# A nanobody against a Micrarchaeota RelE/ParE family toxin

The target is a type II toxin-antitoxin system RelE/ParE family toxin from a Micrarchaeota archaeon: MTYELVWTPKSLQRLREFDRKTALRIAEKLERAKEFPHHFFIKLADADSWRMRVGDYRVICFIDDRERKLVVETLGHRKKIYK

The starting binder is a 126-residue nanobody (VHH): QVQLVESGGGLVQPGGSLRLSCAASGSTFSNRPRGWYRQAPGKQRELVAHIVGNVLALYADSVKGRFTISRDNAKNTVYLQMNSLKPEDTAVYYCNEAKNVLAMLLGRPDSEYASWGQGTQVTVSS

Here is the predicted structure of the unmutated complex.
Amino acid sequence: MTYELVWTPKSLQRLREFDRKTALRIAEKLERAKEFPHHFFIKLADADSWRMRVGDYRVICFIDDRERKLVVETLGHRKKIYK
Amino acid sequence: QVQLVESGGGLVQPGGSLRLSCAASGSTFSNRPRGWYRQAPGKQRELVAHIVGNVLALYADSVKGRFTISRDNAKNTVYLQMNSLKPEDTAVYYCNEAKNVLAMLLGRPDSEYASWGQGTQVTVSS
């Protein structure tokens, strides 16, 4: 069962900051993750957020199983996203 | 299914302005990319502008600085404000709703798009 991929304003702003090749890699993996989001994402200890790795980049999502939405909350380089 | 209806085309003198509208009805999503393409006689359909979530707007180089894409999610309508129009802007303008952000980033007009409007004619002539 495929989830709807939802981009937040913050995640779109972050996506604008990347070169096209990097943006494509992230978008491509997210499109694959829609079909099995719990397979691609690891749940974070703070309960409601999930993380997926794309090379040196990380994607933070909320997975809404009720509405079947994969909400991209933010993304960025691994060195910046942990702050 | 989503249905897209363009309006606002017409005849205008060089240097003039037009505002195109693309109203969506049916199953549409506010965060799907919406875009404008154009096709002049004897030419391939080309990208003009895309918008996602009122945050990410992308333009063809030929229209940058002259055209502005915007979105009113409450009306499910996307606009293309066209200023400083040139005869080279003469074309049929089509709006679409792209399947996803990946399709928009690939920039391909036909393989990943969910739906297209019928088109509206813009003619820039003395």
């Amino acid at each position: 069962m495929t989830y709807e991929l939802v981009w937040t304003p913050k995640s779109l702003q972050r996506l604008r900051e990347f070169d096209r090749k990097t943006a494509l890699r992230i978008a491509e993996k997210l499109e694959r993750a829609k079909e099995f989001p719990h397979h691609f994402f690891i749940k974070l200890a703070d309960a409601d957020s999930w993380r997926m790795r794309v090379g040196d980049y990380r994607v933070i999502c909320f997975i809404d199983d009720r509405e079947r939405k994969l909400v991209v909350e933010t993304l960025g380089h691994r060195k910046k996203i942990y702050k | 299914q989503v249905q897209l209806v363009e309006s606002g085309g017409g005849l205008v003198q060089p240097g003039g302005s037009l505002r195109l509208s693309c109203a969506a009805s049916g199953s549409t999503f506010s965060n799907r990319p919406r875009g404008w393409y154009r096709q002049a006689p004897g030419k391939q359909r080309e990208l003009v502008a895309h918008i996602v979530g009122n945050v990410l707007a992308l333009y063809a180089d030929s229209v940058k600085g002259r055209f502005t894409i915007s979105r009113d999610n409450a009306k499910n309508t996307v606009y293309l404000q066209m200023n400083s129009l040139k005869p080279e802007d003469t074309a049929v303008y089509y709006c679409n709703e792209a399947k996803n952000v990946l399709a928009m980033l690939l920039g391909r007009p036909d393989s990943e798009y969910a739906s297209w409007g019928q088109g509206t004619q813009v003619t820039v002539s003395s």

## The site

The nanobody's CDR2 loop meets the target's helical residues Pro9, Leu12, Gln13 and Arg16. CDR3 covers target Trp7, on a strand, and a helical stretch from Arg20 to Glu31. Numbering is sequential along each chain and follows no antibody scheme.

All structures and binding effects here are model predictions, not experimental findings. Each mutant is made from the best design so far, the current lead, and compared with it. Swaps are always in the binder.

## CDR3 at target Leu24 and Trp7

The first swap is p.Leu105Arg. Leu105 lies against target Ala23 and Leu24, and its backbone hydrogen-bonds to Arg20. In this model, the swap appears to leave the binder far worse at binding. The mutant has no reliable pose, probably because a long, charged side chain suits this nonpolar patch poorly.

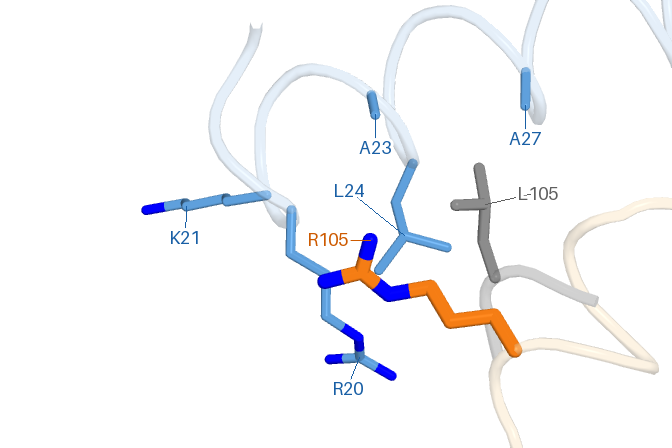
p.Leu105Arg overlaid on the lead's pose near target Arg20, Ala23 and Leu24, with the old side chain gray, the new one orange and target residues blue. Here and below, any dashes link polar atoms that lie close in one sampled model; the text goes by what most predictions agree on, which may be fewer bonds.

In p.Asn31Ile/p.Val101Ile, Asn31 of CDR1 only grazes target Val6 and Trp7, while Val101 rests on Trp7. The model estimates that the pair greatly diminishes binding, and it cannot place the mutant with confidence. Even one extra carbon may crowd Trp7, though either swap could be responsible.

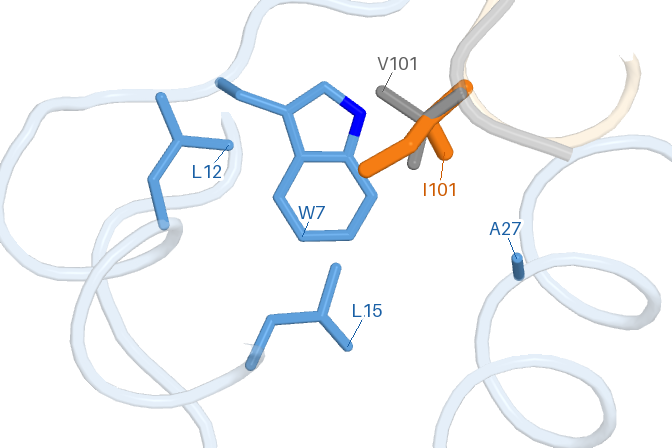
p.Val101Ile near target Trp7, Leu12 and Leu15.

## CDR2 at target Leu12 and Arg16

p.Leu56Phe replaces a leucine that leans on target Arg16. Against the current lead, predicted binding gives a large advantage to the mutant. Phe56 keeps the Arg16 contact and also reaches Leu15. Its broad ring likely covers more nonpolar surface, and aromatic faces pair well with arginine. This mutant becomes the current lead.

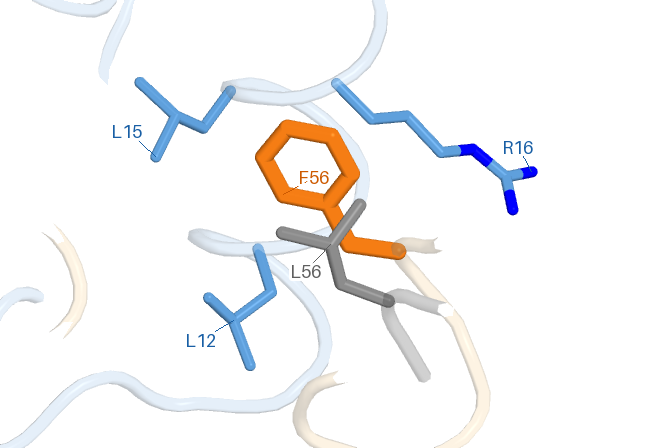
p.Leu56Phe beside target Leu15 and Arg16.

In p.Arg32Tyr/p.Val55Ile, Arg32 has no lasting target contact. Val55, in this lead, touches target Leu12 and makes a backbone hydrogen bond to Arg16. The predicted effect on binding is unfavorable. Ile55 keeps both interactions and adds packing on Pro9, Gln13 and Arg16, while Tyr32 forms no stable contact. The contacts do not explain the decline, and neither swap is kept.

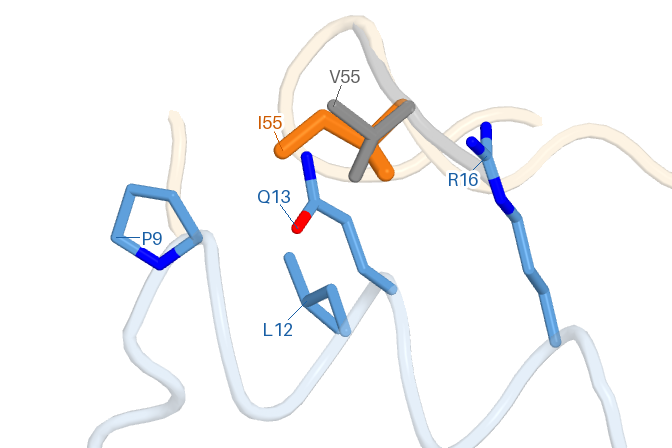
p.Val55Ile among target Pro9, Leu12, Gln13 and Arg16.

## CDR3 at target Ala27 to Glu31

The next change is p.Leu102Ile/p.Gly107Val. Leu102 spans target Ala27, Glu28 and Glu31, and Gly107 just brushes Arg20. The computed outcome is a steep decline in binding, with no dependable pose. Both new residues branch close to the backbone, which might restrict the loop's shape, but their effects cannot be separated.

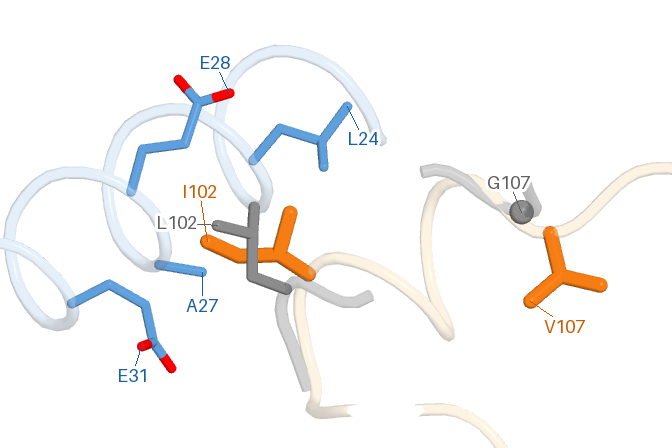
p.Leu102Ile/p.Gly107Val, with target Leu24, Ala27, Glu28 and Glu31.

## CDR2 positions 52, 55 and 56

p.Val52Tyr replaces a valine that sits on target Leu12. In this model, it appears to leave the binder much poorer at binding. Tyr52 still meets Leu12 and reaches Trp7 too, so lost contacts are not the explanation. The ring may be too bulky for a spot that valine fills comfortably.

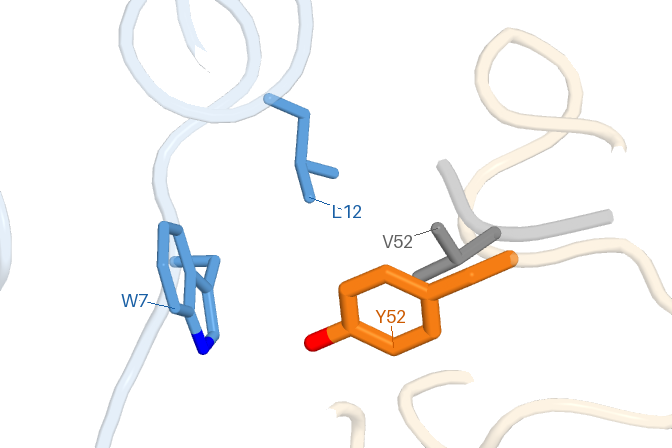
p.Val52Tyr beside target Trp7 and Leu12.

p.Val52Ser/p.Phe56Leu alters the residue on target Leu12 and the ring on Leu15 and Arg16. The model estimates a sharp loss of binding and finds no convincing pose. Returning to Leu56 undoes the earlier gain, and small, polar serine probably covers Leu12 less well than valine.

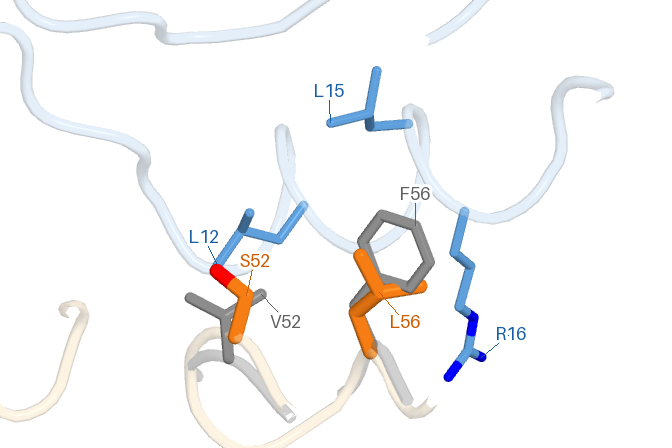
p.Val52Ser/p.Phe56Leu overlaid on the lead's pose near target Leu12, Leu15 and Arg16.

p.Val55Leu/p.Phe56Leu changes neighbors that together cover target Leu12, Leu15 and Arg16. In predicted binding, the advantage goes to the current lead by a wide margin. The mutant's placement is uncertain. Losing Phe56 could be enough to account for this, so little is learned about Leu55.

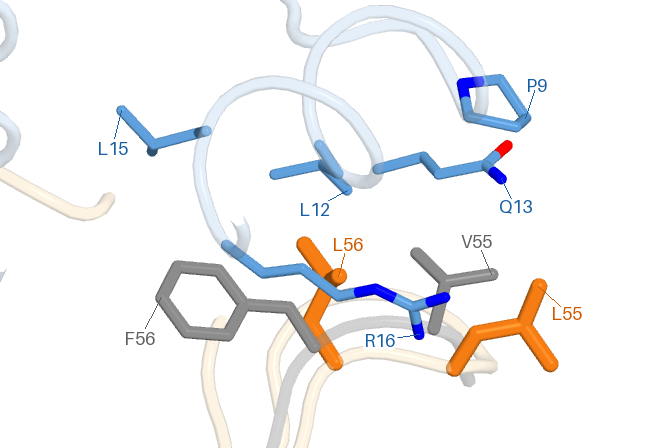
p.Val55Leu/p.Phe56Leu overlaid on the lead's pose near target Leu12, Leu15 and Arg16.

## Both loops, from target Trp7 to Glu31

p.Leu105Met returns to the leucine on target Ala23 and Leu24. Its modelled effect on binding is strongly unfavorable. Met105 keeps the same packing partners and the backbone bond to Arg20, so the contacts give no reason. Leucine's branched shape may fit better than a flexible chain, which would mean that being hydrophobic is not enough here.

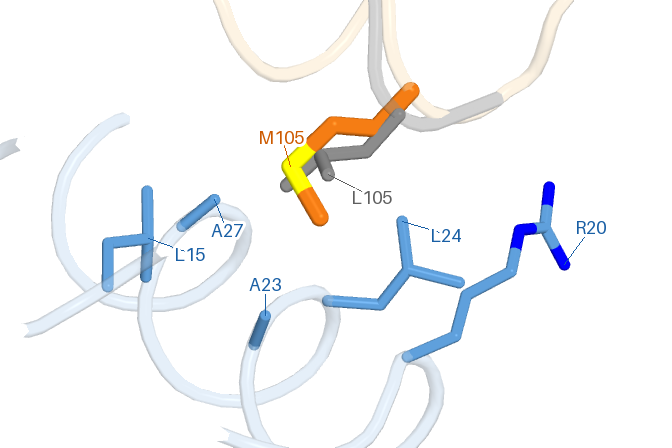
p.Leu105Met near target Arg20, Ala23 and Leu24.

Another change is p.Gly53Ala/p.Leu102Met. Gly53 skims target Leu12, and Leu102 lies across Ala27, Glu28 and Glu31. The predicted outcome is a large drop in binding. No trustworthy pose emerges to show which swap matters, though methionine may fit this helix face less snugly than leucine.

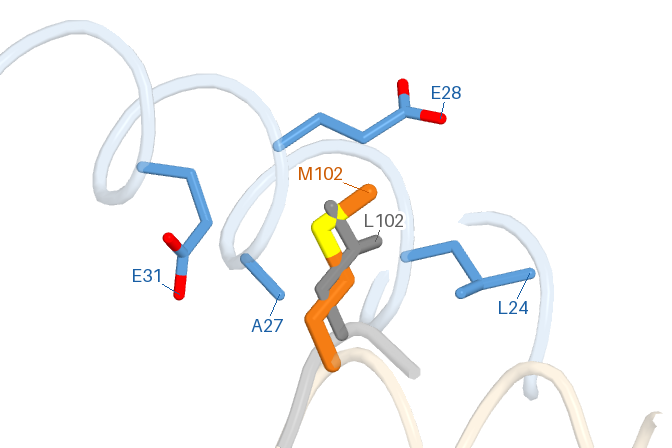
p.Leu102Met near target Ala27, Glu28 and Glu31.

p.Val52Glu/p.Val101Tyr replaces the valines on target Leu12 and Trp7, respectively. In this model, the pair appears to leave the binder far worse at binding, without a well-defined pose. A charge against Leu12 and a large ring against Trp7 are both plausible causes.

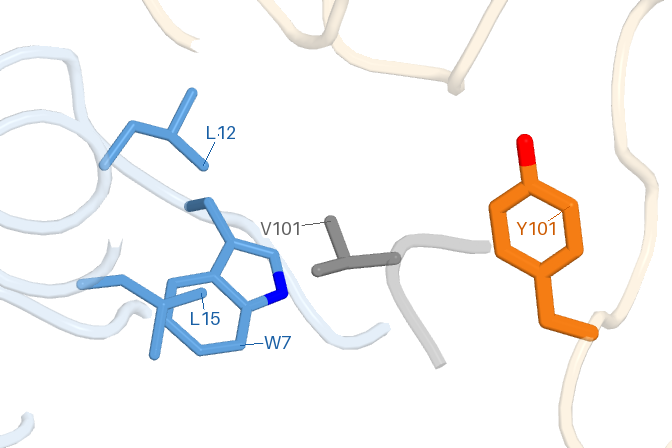
p.Val101Tyr overlaid on the lead's pose near target Trp7, Leu12 and Leu15.

In p.Val55Ile/p.Leu106Arg, Val55 contacts target Leu12 and, through its backbone, Arg16. Leu106 rests on Leu24, with a backbone hydrogen bond to Arg20. The model estimates that the pair boosts binding. Ile55 again spreads over Pro9, Leu12, Gln13 and Arg16. Arg106 gives up Leu24 but forms a salt bridge with Glu28, and both backbone bonds remain.

Wider packing and the charge pair may each help. Ile55 made the same contacts in the weaker mutant with Tyr32, so the accompanying swap seems to matter. Both swaps enter the current lead.

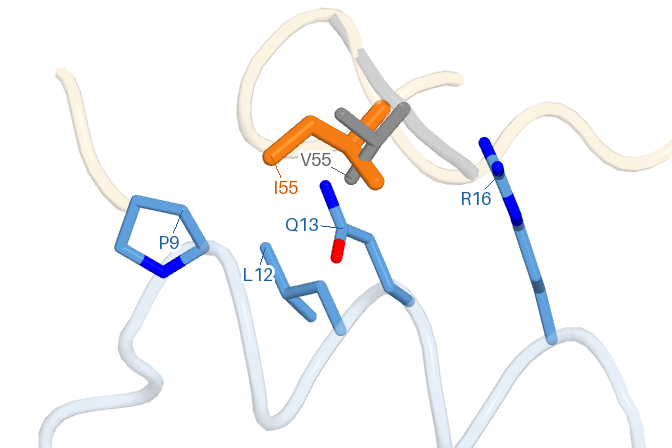
p.Val55Ile with target Pro9, Leu12, Gln13 and Arg16.

## Binder positions 56, 101 and 105

p.Val101His/p.Leu105Ser changes the side chains on target Trp7 and on Ala23 and Leu24. Set against the current lead, the mutant is at a large disadvantage in predicted binding and cannot be placed reliably. Both swaps bring polar groups to what are likely hydrophobic anchor points.

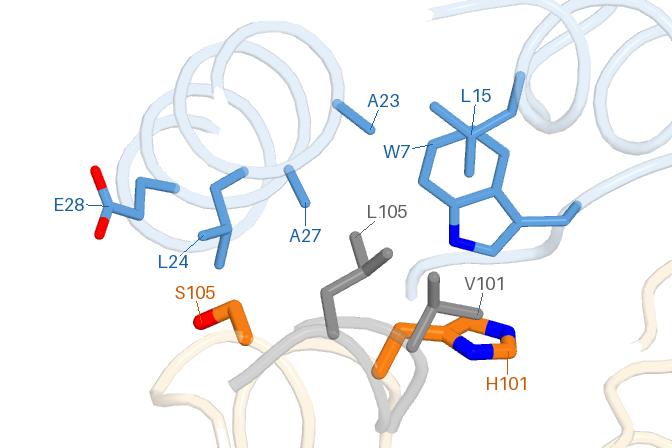
p.Val101His/p.Leu105Ser overlaid on the lead's pose near target Trp7, Ala23 and Leu24.

In p.Phe56Asp/p.Leu105Trp, Phe56 covers target Leu15 and Arg16, while Leu105 covers Ala23 and Leu24. The computed effect on binding is highly unfavorable, and the pose is unresolved. Aspartate could in principle pair with Arg16, but it cannot replace the ring's nonpolar surface. Tryptophan may also overfill position 105.

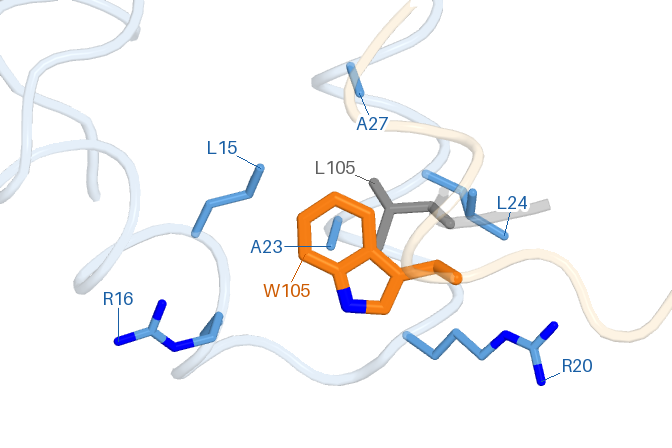
p.Leu105Trp near target Arg20, Ala23 and Leu24.

p.Val101Tyr is now made alone, at the valine touching target Trp7. The predicted outcome is a severe decline in binding, with no credible pose. Tyrosine is thus costly even without Glu52, probably because there is too little room beside Trp7.

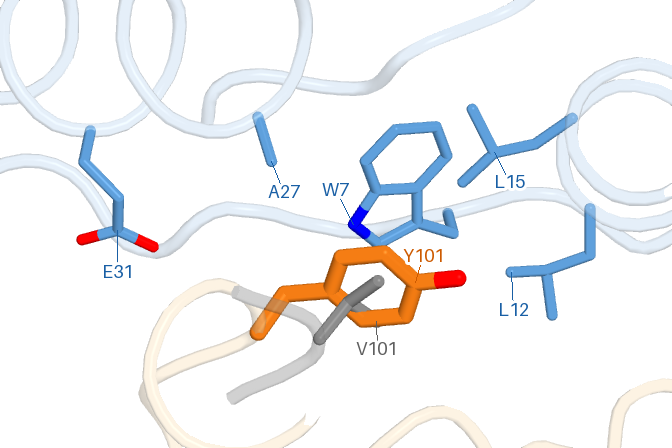
p.Val101Tyr near target Trp7, Leu15 and Glu31.

p.Val101Asp replaces the same valine on target Trp7. In this model, it appears to leave binding much weaker, again without a settled pose. Aspartate is close to valine in size, so the likely problem is burying a charge. Together, the swaps at 101 suggest that both size and nonpolar character matter.

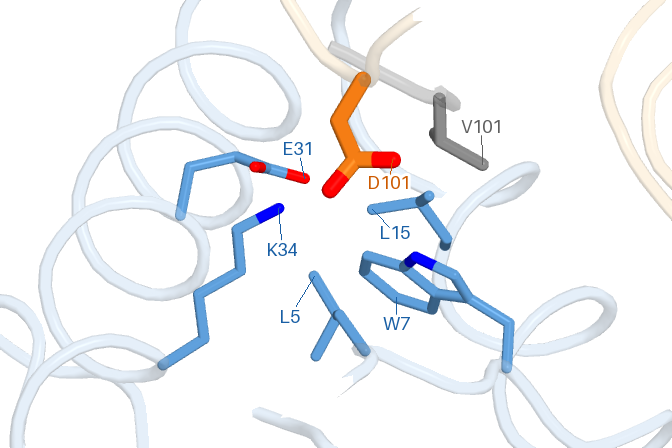
p.Val101Asp overlaid on the lead's pose near target Trp7, Leu15 and Glu31.

## Binder positions 53 and 102

In p.Gly53Met/p.Leu102Tyr, Gly53 makes only glancing contact with target Leu12, and Leu102 lies on Ala27, Glu28 and Glu31. The model estimates that the pair improves binding. Met53 settles against Pro9 and Leu12, and Tyr102 adds Leu24 to its predecessor's partners. The salt bridge from binder Arg106 to target Glu28 disappears.

The added packing probably outweighs that loss, although neither swap can be credited alone. The result also argues against a need for glycine at 53, which the Ala53 mutant might have suggested. Both swaps are kept.

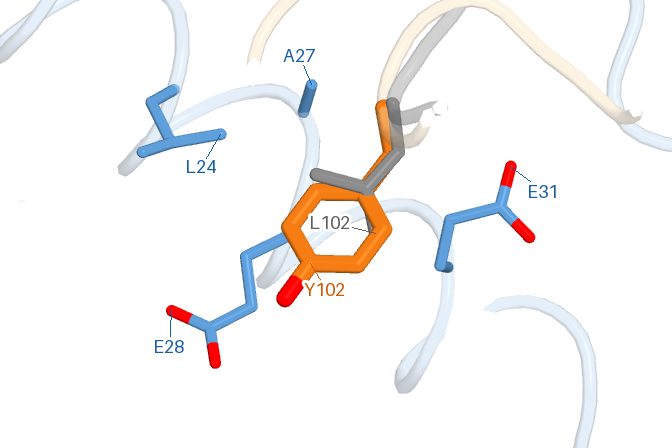
p.Leu102Tyr against target Leu24, Ala27, Glu28 and Glu31.

## The complete interface

The best design overall carries p.Gly53Met/p.Val55Ile/p.Leu56Phe/p.Leu102Tyr/p.Leu106Arg. It has a confidently modelled interface and is predicted to bind far better than the start.

Its sequence is: QVQLVESGGGLVQPGGSLRLSCAASGSTFSNRPRGWYRQAPGKQRELVAHIVMNIFALYADSVKGRFTISRDNAKNTVYLQMNSLKPEDTAVYYCNEAKNVYAMLRGRPDSEYASWGQGTQVTVSS

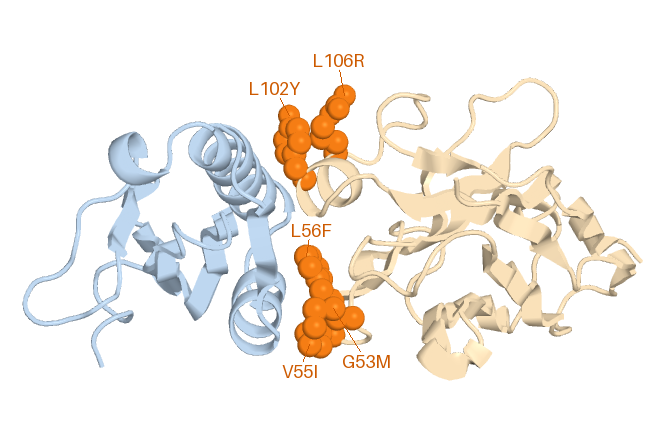
The whole final complex, with the target pale blue, the binder pale orange and side chains that differ from the start as orange spheres.

## What the target wants from a binder

In CDR2, the predictions favor an aromatic ring at 56 against target Leu15 and Arg16, the only gain traced to a single swap. They also favor compact Val52 on target Leu12. Met53 and Ile55 extend hydrophobic coverage over target Pro9 and Leu12, and the backbone at 55 bonds to Arg16. Binder Leu58 also rests on target Arg20.

In CDR3, they favor small, nonpolar Val101 on target Trp7 and branched Leu105 on Ala23 and Leu24. Tyr102 is accommodated along the helix from target Leu24 to Glu31. The polar links run from binder Asn100 to target Glu31 and from the backbones of 105 and 106 to target Arg20, while the salt bridge to Glu28 appears dispensable. Support for Met53, Ile55, Tyr102 and Arg106 comes only from paired swaps.

The predictions disfavor large rings at 52 and 101, charge at 101 and 105, and removal of the ring at 56. Similar chemistry or extra contacts are no guarantee, as Met105 and Tyr52 show, so fit appears to count as much as hydrophobicity.